# Mutating a minibinder against RuvC

The target is the crossover junction endodeoxyribonuclease RuvC from an Acidobacteriota bacterium.

Target sequence: MLILGIDPGSAATGYGLVESRSGLLRALTHGAITPPSRLLFLDRLPYIAAAIEALLQSVAPDGAAIEDIFHSRNSRVALRLGCVRGAALLPILRAGVPVFEYPPRLVKKAVTGSGAAEKEQVRRMVRLLLGLGDVPLALDASDALAVAVCHAHALPDRRVRENALRA

Starting binder sequence: ETESEILEEKIKILENFIKEVRSNPSEAREELKSYKEEWKELMKKAGGKLDPNIFKYMILYGEQLIEEIEEEQ

Modelled complex:
């Protein structure tokens, strides 16, 4: 099972590809899409979309995972994030890849067992569960991998049903 | 005990297990037994503050890692 995690951001959009096999998780690729700093916001959107489209030409995920939109006190920030989110999701959806959304508290809970986990604790668990060791890991890529791990942990019910159909 | 302290202990359990099993594959099954007991004790100590699904994932993770290491030998 291949899961593409996405952490949208106009300055940097994180991505991570996680393989889930019988409960063992492995990171296959991860990184951040960083549009040139001189691009205006609207020009960053097609840059991000094109980068994700290019990624999908080299990988074939079974599903994509993204954090649900959380409430922000600044509605302009929320709207811009929504635009970046849409730009990241569109090539995924057009490729026929199903998209799953997870609340931030649930992502923390799925990775660490607690929805109140600190960012550093989430990051350390991501490194351990995915066998990343000392590999450089951008913060946005870590967040993208965390939501992919969350989705992998949600799959036990679906995997059980799929295995039952094969048997 | 605070949720942060419980989380830190959990991270250490997983971290130590991976290190010991990869460093000493011939004793991996014994390390798996210790790992499972440490998780059971942590879940009791947490008193319901940890999601029970994390216990299932960590036990399954431990079992699968040992199987892969044994297949490589």
């Amino acid at each position: 099972m291949l899961i593409l995690g996405i952490d949208p951001g106009s300055a940097a959009t994180g991505y991570g590809l996680v393989e889930s096999r019988s409960g063992l998780l492995r990171a296959l690729t991860h990184g951040a899409i960083t549009p040139p700093s001189r691009l205006l916001f609207l020009d960053r959107l097609p840059y991000i979309a094109a980068a994700i489209e290019a990624l999908l030409q080299s990988v074939a995920p079974d599903g994509a995972a993204i954090e649900d939109i959380f409430h922000s006190r600044n509605s302009r920030v929320a709207l811009r994030l929504g635009c970046v989110r849409g730009a990241a999701l569109l090539p995924i959806l057009r490729a026929g890849v199903p998209v799953f959304e997870y609340p931030p508290r649930l992502v923390k809970k799925a990775v660490t067992g607690s929805g109140a986990a600190e960012k550093e604790q989430v990051r350390r668990m991501v490194r351990l569960l995915l066998g990343l060791g000392d590999v450089p890991l951008a913060l946005d890529a870590s967040d993208a991998l965390a939501v992919a791990v969350c989705h992998a942990h949600a799959l036990p019910d679906r995997r059980v049903r799929e295995n039952a159909l094969r048997a | 005990e605070t949720e942060s302290e419980i989380l830190e202990e959990k991270i250490k359990i997983l971290e130590n297990f991976i290190k010991e099993v990869r460093s000493n594959p011939s004793e991996a099954r014994e390390e798996l037994k210790s790992y499972k007991e440490e998780w059971k004790e942590l879940m009791k100590k947490a008193g319901g503050k940890l999601d029970p699904n994390i216990f299932k994932y960590m036990i399954l993770y431990g079992e699968q890692l040992i199987e892969e290491i044994e297949e490589e030998q």

All structures and binding outcomes here are computed predictions, and none has been measured in an experiment.

(1) What does L7->I do in the binder's first helix? Result: The modelled interaction gets stronger, and this mutant replaces the starting design as the reference for comparison. Isoleucine keeps leucine's contacts with target S114, A117 and Q121 but drops T112. Since no contact is added, the benefit may lie in the fit of its branched shape.

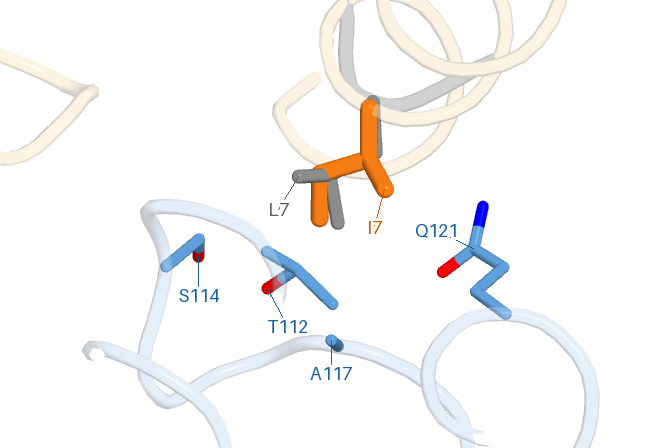
L7->I beside target T112, S114, A117 and Q121, with the old side chain gray, the new one orange and target residues blue. Dashes in these pictures mark polar contacts in a single prediction; the discussion ignores those that don't recur across predictions.

(2) How does Y61->M fare in the third helix? Result: The modelled interface deteriorates, so tyrosine stays. Its ring rests against target L24 and L129, whereas methionine reaches only L129. Binder Y57 picks up both leucines but loses its hydrogen bond to the target's H153 backbone, and binder I18 and I54 also lose contacts. A ring seems better suited to spanning these leucines.

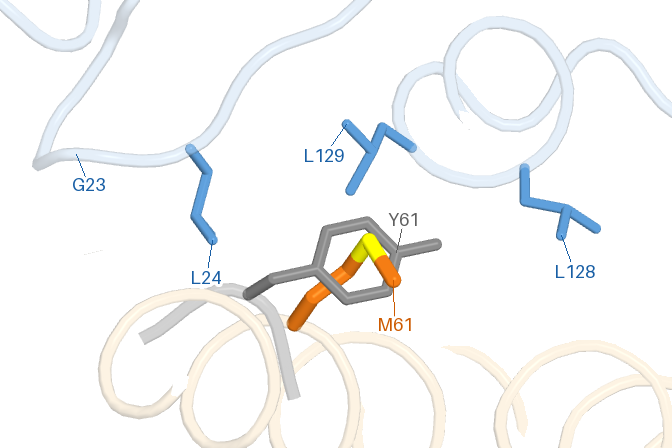
Y61->M near target L24 and L129.

(3) What about E3->M + Y57->H, in the first and third helices? Result: The modelled interface improves, and both mutations join the reference. Methionine settles against target S114, which glutamate only grazed. Histidine preserves tyrosine's packing and backbone hydrogen bond with target H153. The closer contact at position 3 may help, but either mutation could be responsible.

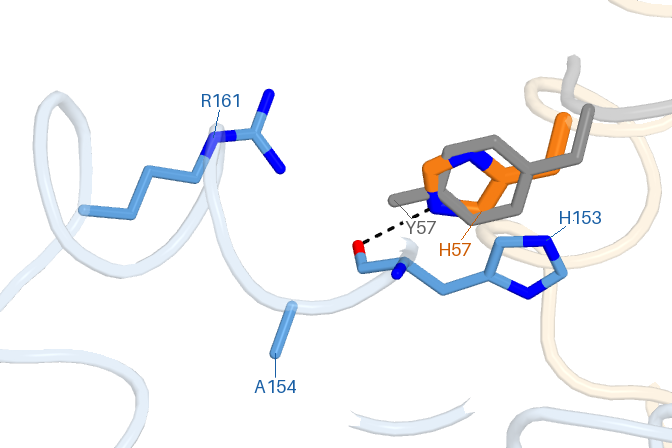
Y57->H with target H153, A154 and R161.

(4) What happens with Y61->F? Result: The modelled interaction strengthens, making this the reference. Phenylalanine touches target L24 and L129 just as tyrosine did. It keeps the ring and sheds the polar hydroxyl, which plausibly suits these greasy neighbours.

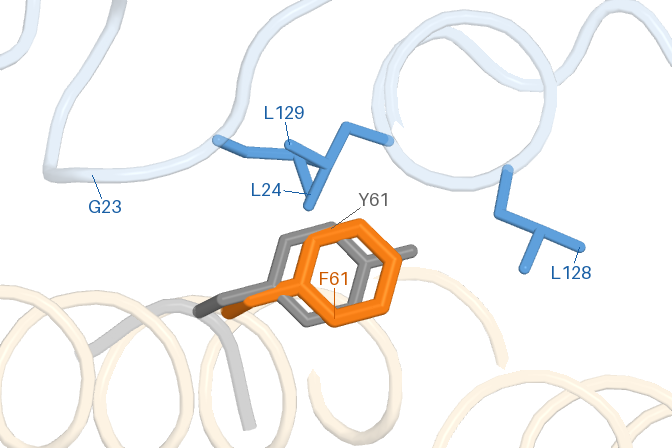
Y61->F near target L24 and L129.

(5) How does the binder respond to D51->E + Q64->S? Result: The modelled interaction gets much weaker, and neither mutation is kept. In the loop before the third helix, glutamate retains the backbone hydrogen bond to target G113 but loses aspartate's contact with K109. Serine still touches target L24 but no longer S22. Either loss could matter, and a new bond from binder K10 to the target's T112 backbone does not compensate.

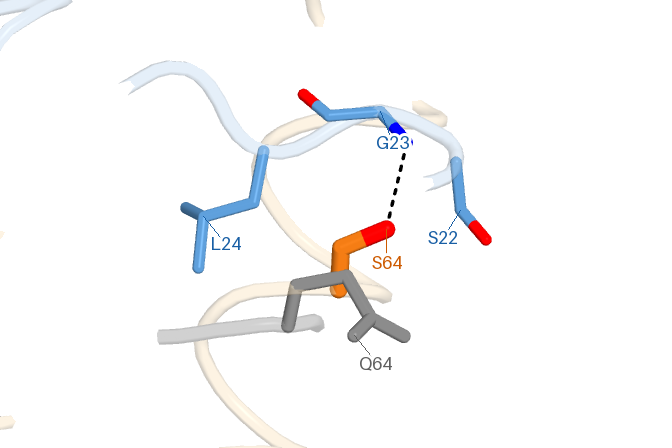
Q64->S alongside target S22, G23 and L24.

(6) What comes of K10->R in the first helix? Result: The modelled interface deteriorates sharply, so lysine remains. Arginine keeps the positive charge and the contact with target T112, and even adds a hydrogen bond to that residue's backbone. The contacts do not explain the drop, though the bulkier tip may be hard to accommodate.

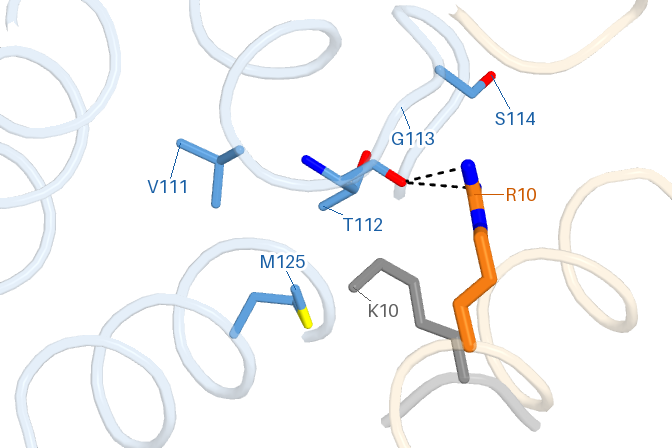
K10->R beside target V111, T112 and G113.

(7) What is the effect of K49->R + I54->F? Result: The modelled interaction gets stronger, and the pair is carried forward. In the loop, lysine only brushed target G113, and arginine makes no lasting contact. In the third helix, phenylalanine keeps target T112 and G113 and adds V111 and M125. This wider hydrophobic contact is the likelier cause, although it is not isolated: binder E8 and K10 also gain hydrogen bonds, while K10, L14 and L50 lose some packing.

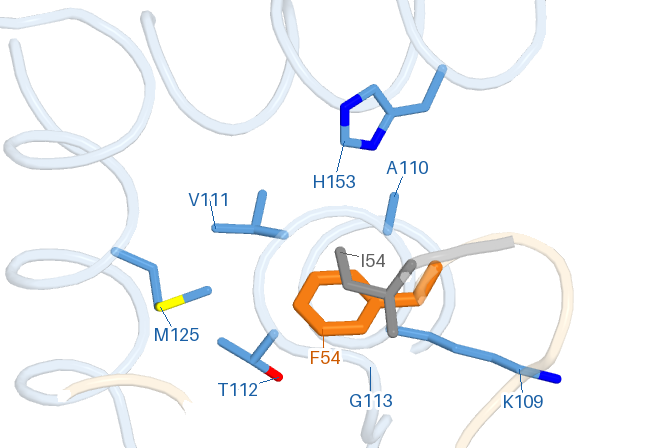
I54->F among target V111, T112, G113 and M125.

(8) Where does F54->K + Q64->G lead? Result: The modelled interaction is far weaker, and the reference stands. Lysine hydrogen-bonds to the backbones of target A110 and V111 but gives up T112 and M125. Glycine scarcely reaches target S22 and L24, where glutamine rested. Placing a charge in the ring's hydrophobic site is probably costly, though this mutant cannot separate the two effects.

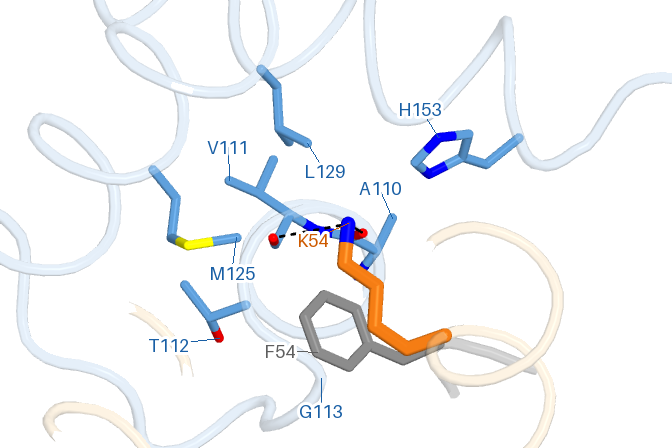
F54->K among target A110, V111, T112 and M125.

(9) How does M3->Q + M58->E turn out? Result: The modelled interface deteriorates badly, so both methionines stay. Glutamine trades packing against target S114 for a hydrogen bond to it. In the third helix, glutamate all but loses methionine's contact with target L129. A carboxylate beside nonpolar target M125 and L129 is the more plausible culprit, but position 3 may contribute.

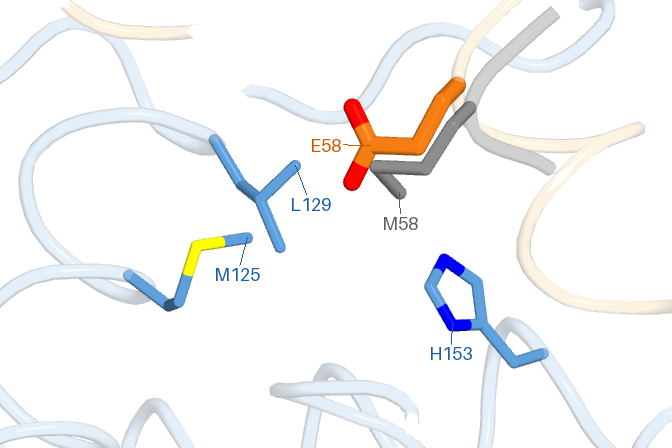
M58->E near target M125, L129 and H153.

(10) What does S4->K + I7->V do to the first helix's fit? Result: The modelled interaction is about the same, and the reference is retained. Lysine forms a salt bridge with target E118 but loses serine's side-chain hydrogen bond to Q121. Valine exchanges target S114 for T112 while keeping A117 and Q121. These trades may cancel, or each may matter little.

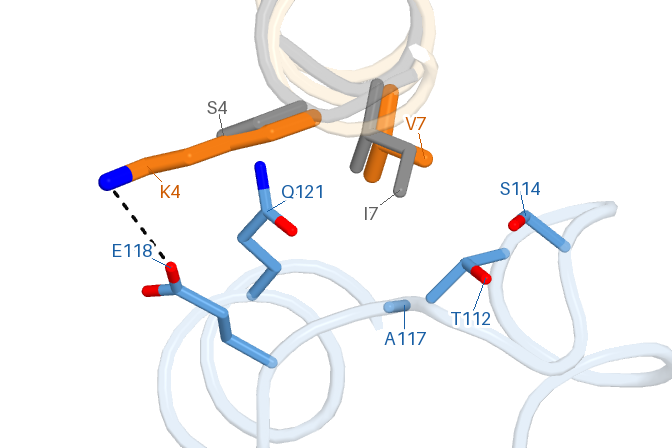
S4->K + I7->V with target T112, S114, A117, E118 and Q121.

(11) What follows from D51->G + F61->W? Result: The modelled interaction weakens greatly, and both mutations are discarded. Glycine loses the contact with target K109 and may loosen the binder's loop. Tryptophan keeps target L24 and L129 and adds a hydrogen bond to the L129 backbone. Both mutants that replace D51 fare poorly, which hints that aspartate matters, but the larger ring could also be at fault.

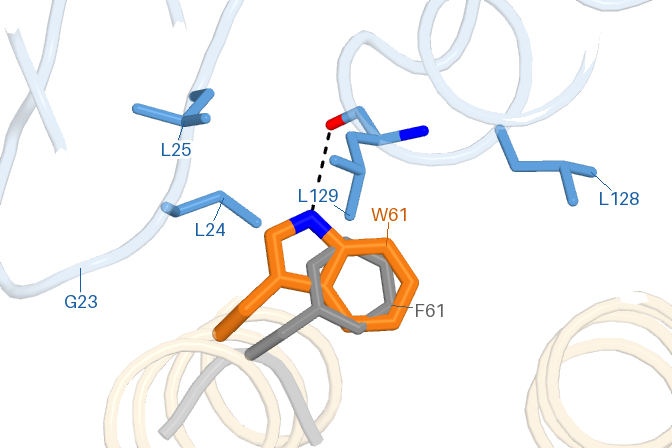
F61->W near target L24, L128 and L129.

(12) How does Q64->E behave alone? Result: The modelled interface holds roughly steady, and glutamine stays in the reference. Glutamate still touches target S22 and swaps L24 for G23. This position appears to tolerate a negative charge without profiting from it.

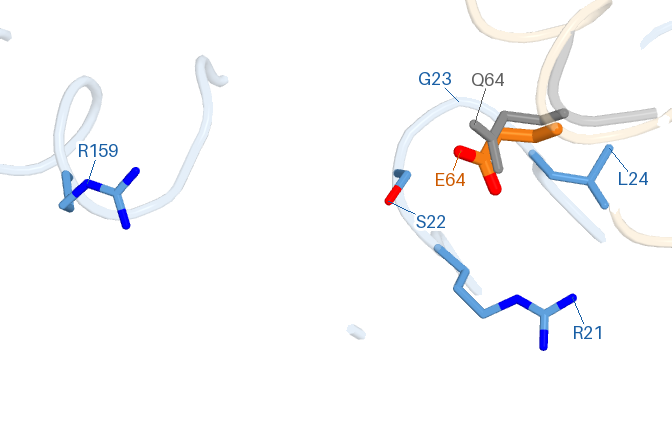
Q64->E alongside target S22, G23 and L24.

(13) What about I18->T + F54->L? Result: The modelled interface deteriorates markedly, so the pair is dropped. Threonine, in the first helix, loses isoleucine's contact with target L128. Leucine keeps target T112 and G113 but misses V111 and M125. Both mutations remove hydrophobic contact, a likely cause, and a salt bridge gained between binder E15 and target R124 does not offset the damage.

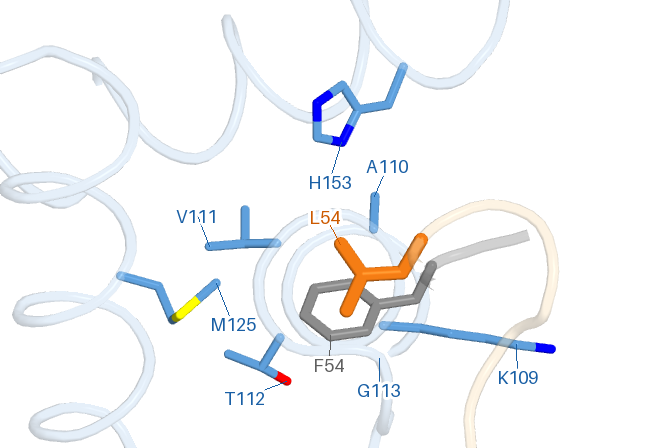
F54->L among target V111, T112, G113 and M125.

(14) What happens with E8->D + Q64->G? Result: The modelled interface improves, and this becomes the reference. In the first helix, aspartate keeps the hydrogen bond to target Q121 but loses the salt bridge to R124. Glycine largely withdraws from target S22 and L24. These losses do not explain the gain. Still, glycine is acceptable here, which points to F54->K as the trouble in mutant 8.

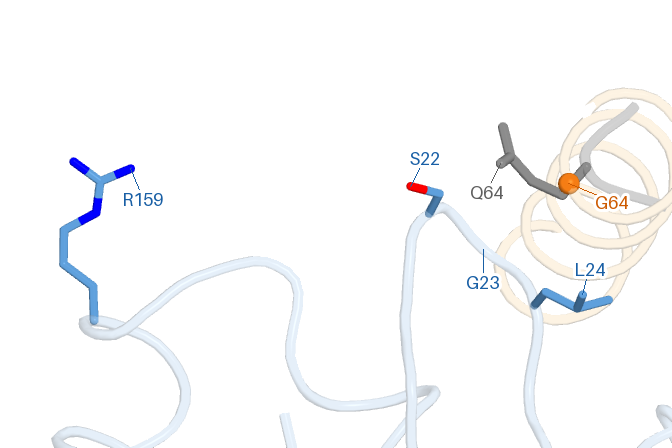
Q64->G alongside target S22, G23 and L24.

(15) How does V21->A + W39->F fare, in the first and second helices? Result: The modelled interaction is essentially unchanged, and neither mutation is adopted. Neither position has a stable contact with the target before or after, which may be why. Binder K10, L50 and D51 gain contacts with target T112 or G113, without evident benefit.

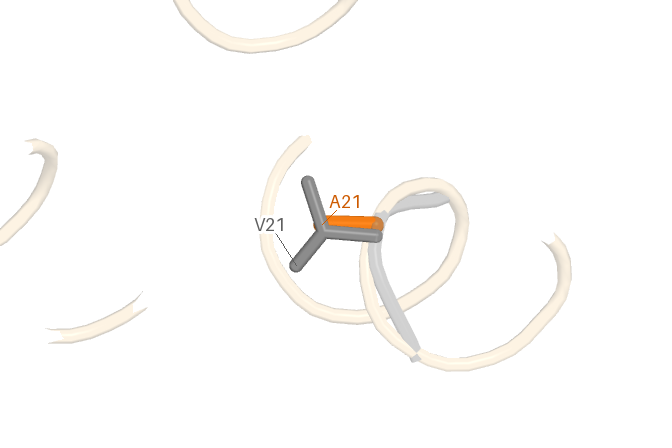
V21->A, with no target residue near enough to be drawn.

(16) What does I11->A do in the first helix? Result: The modelled interaction stays about level, and the reference keeps isoleucine. Alanine still touches target R124 but loses Q121 and M125. Those contacts apparently add little, so a well-surrounded side chain is not necessarily an essential one.

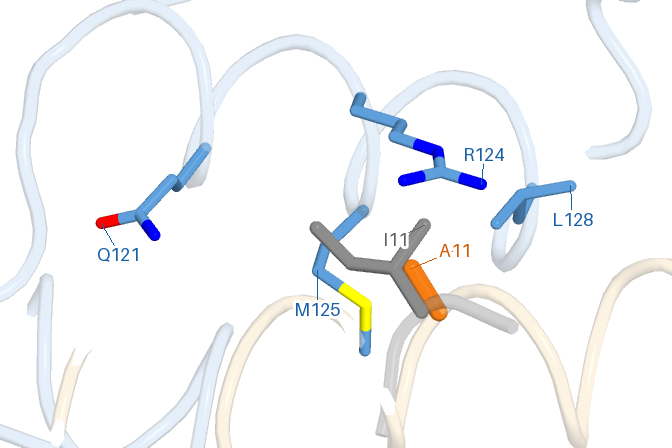
I11->A beside target Q121, R124, M125 and L128.

The best design overall is mutant 14, which carries E3->M + L7->I + E8->D + K49->R + I54->F + Y57->H + Y61->F + Q64->G. Its modelled interaction is far stronger than the starting binder's, and its interface is predicted with confidence.

Final binder sequence: ETMSEIIDEKIKILENFIKEVRSNPSEAREELKSYKEEWKELMKKAGGRLDPNFFKHMILFGEGLIEEIEEEQ

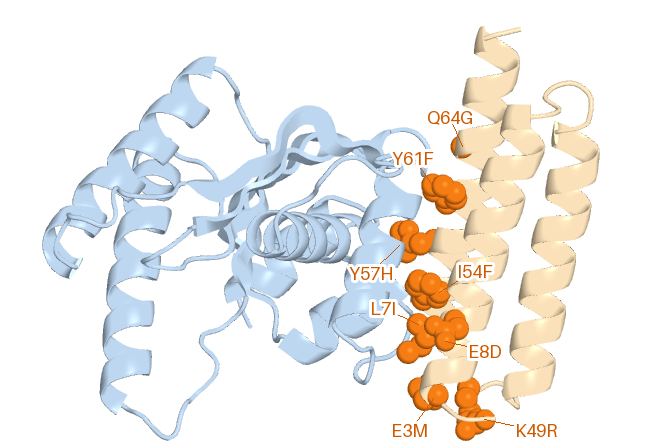
The final complex, with the target pale blue, the binder pale orange and side chains that differ from the start as orange spheres.

What does this target want from a binder? The predictions favor hydrophobic side chains of the appropriate shape on two helices. On the third, they favor F54 against target V111, T112, G113 and M125, M58 against target L129, and F61 across target L24 and L129. On the first, they favor isoleucine at 7, with L14 and I18 covering target M125, L128 and L129. Polar contacts complete the interface: binder S4 and D8 bond to target Q121, while binder K10 and H57 bond to the target backbone at T112 and H153. The preferences for I7, K10 and F61 are clearest, because single mutations support them.

The predictions argue against arginine at binder position 10 and methionine at 61. With less certainty, since these mutations come in pairs, they also discourage charges at 54 or 58, smaller side chains at 18 or 54, and replacing D51. Binder positions 11, 21, 39 and 64 look more forgiving. An extra hydrogen bond or salt bridge is no guarantee of stronger predicted binding.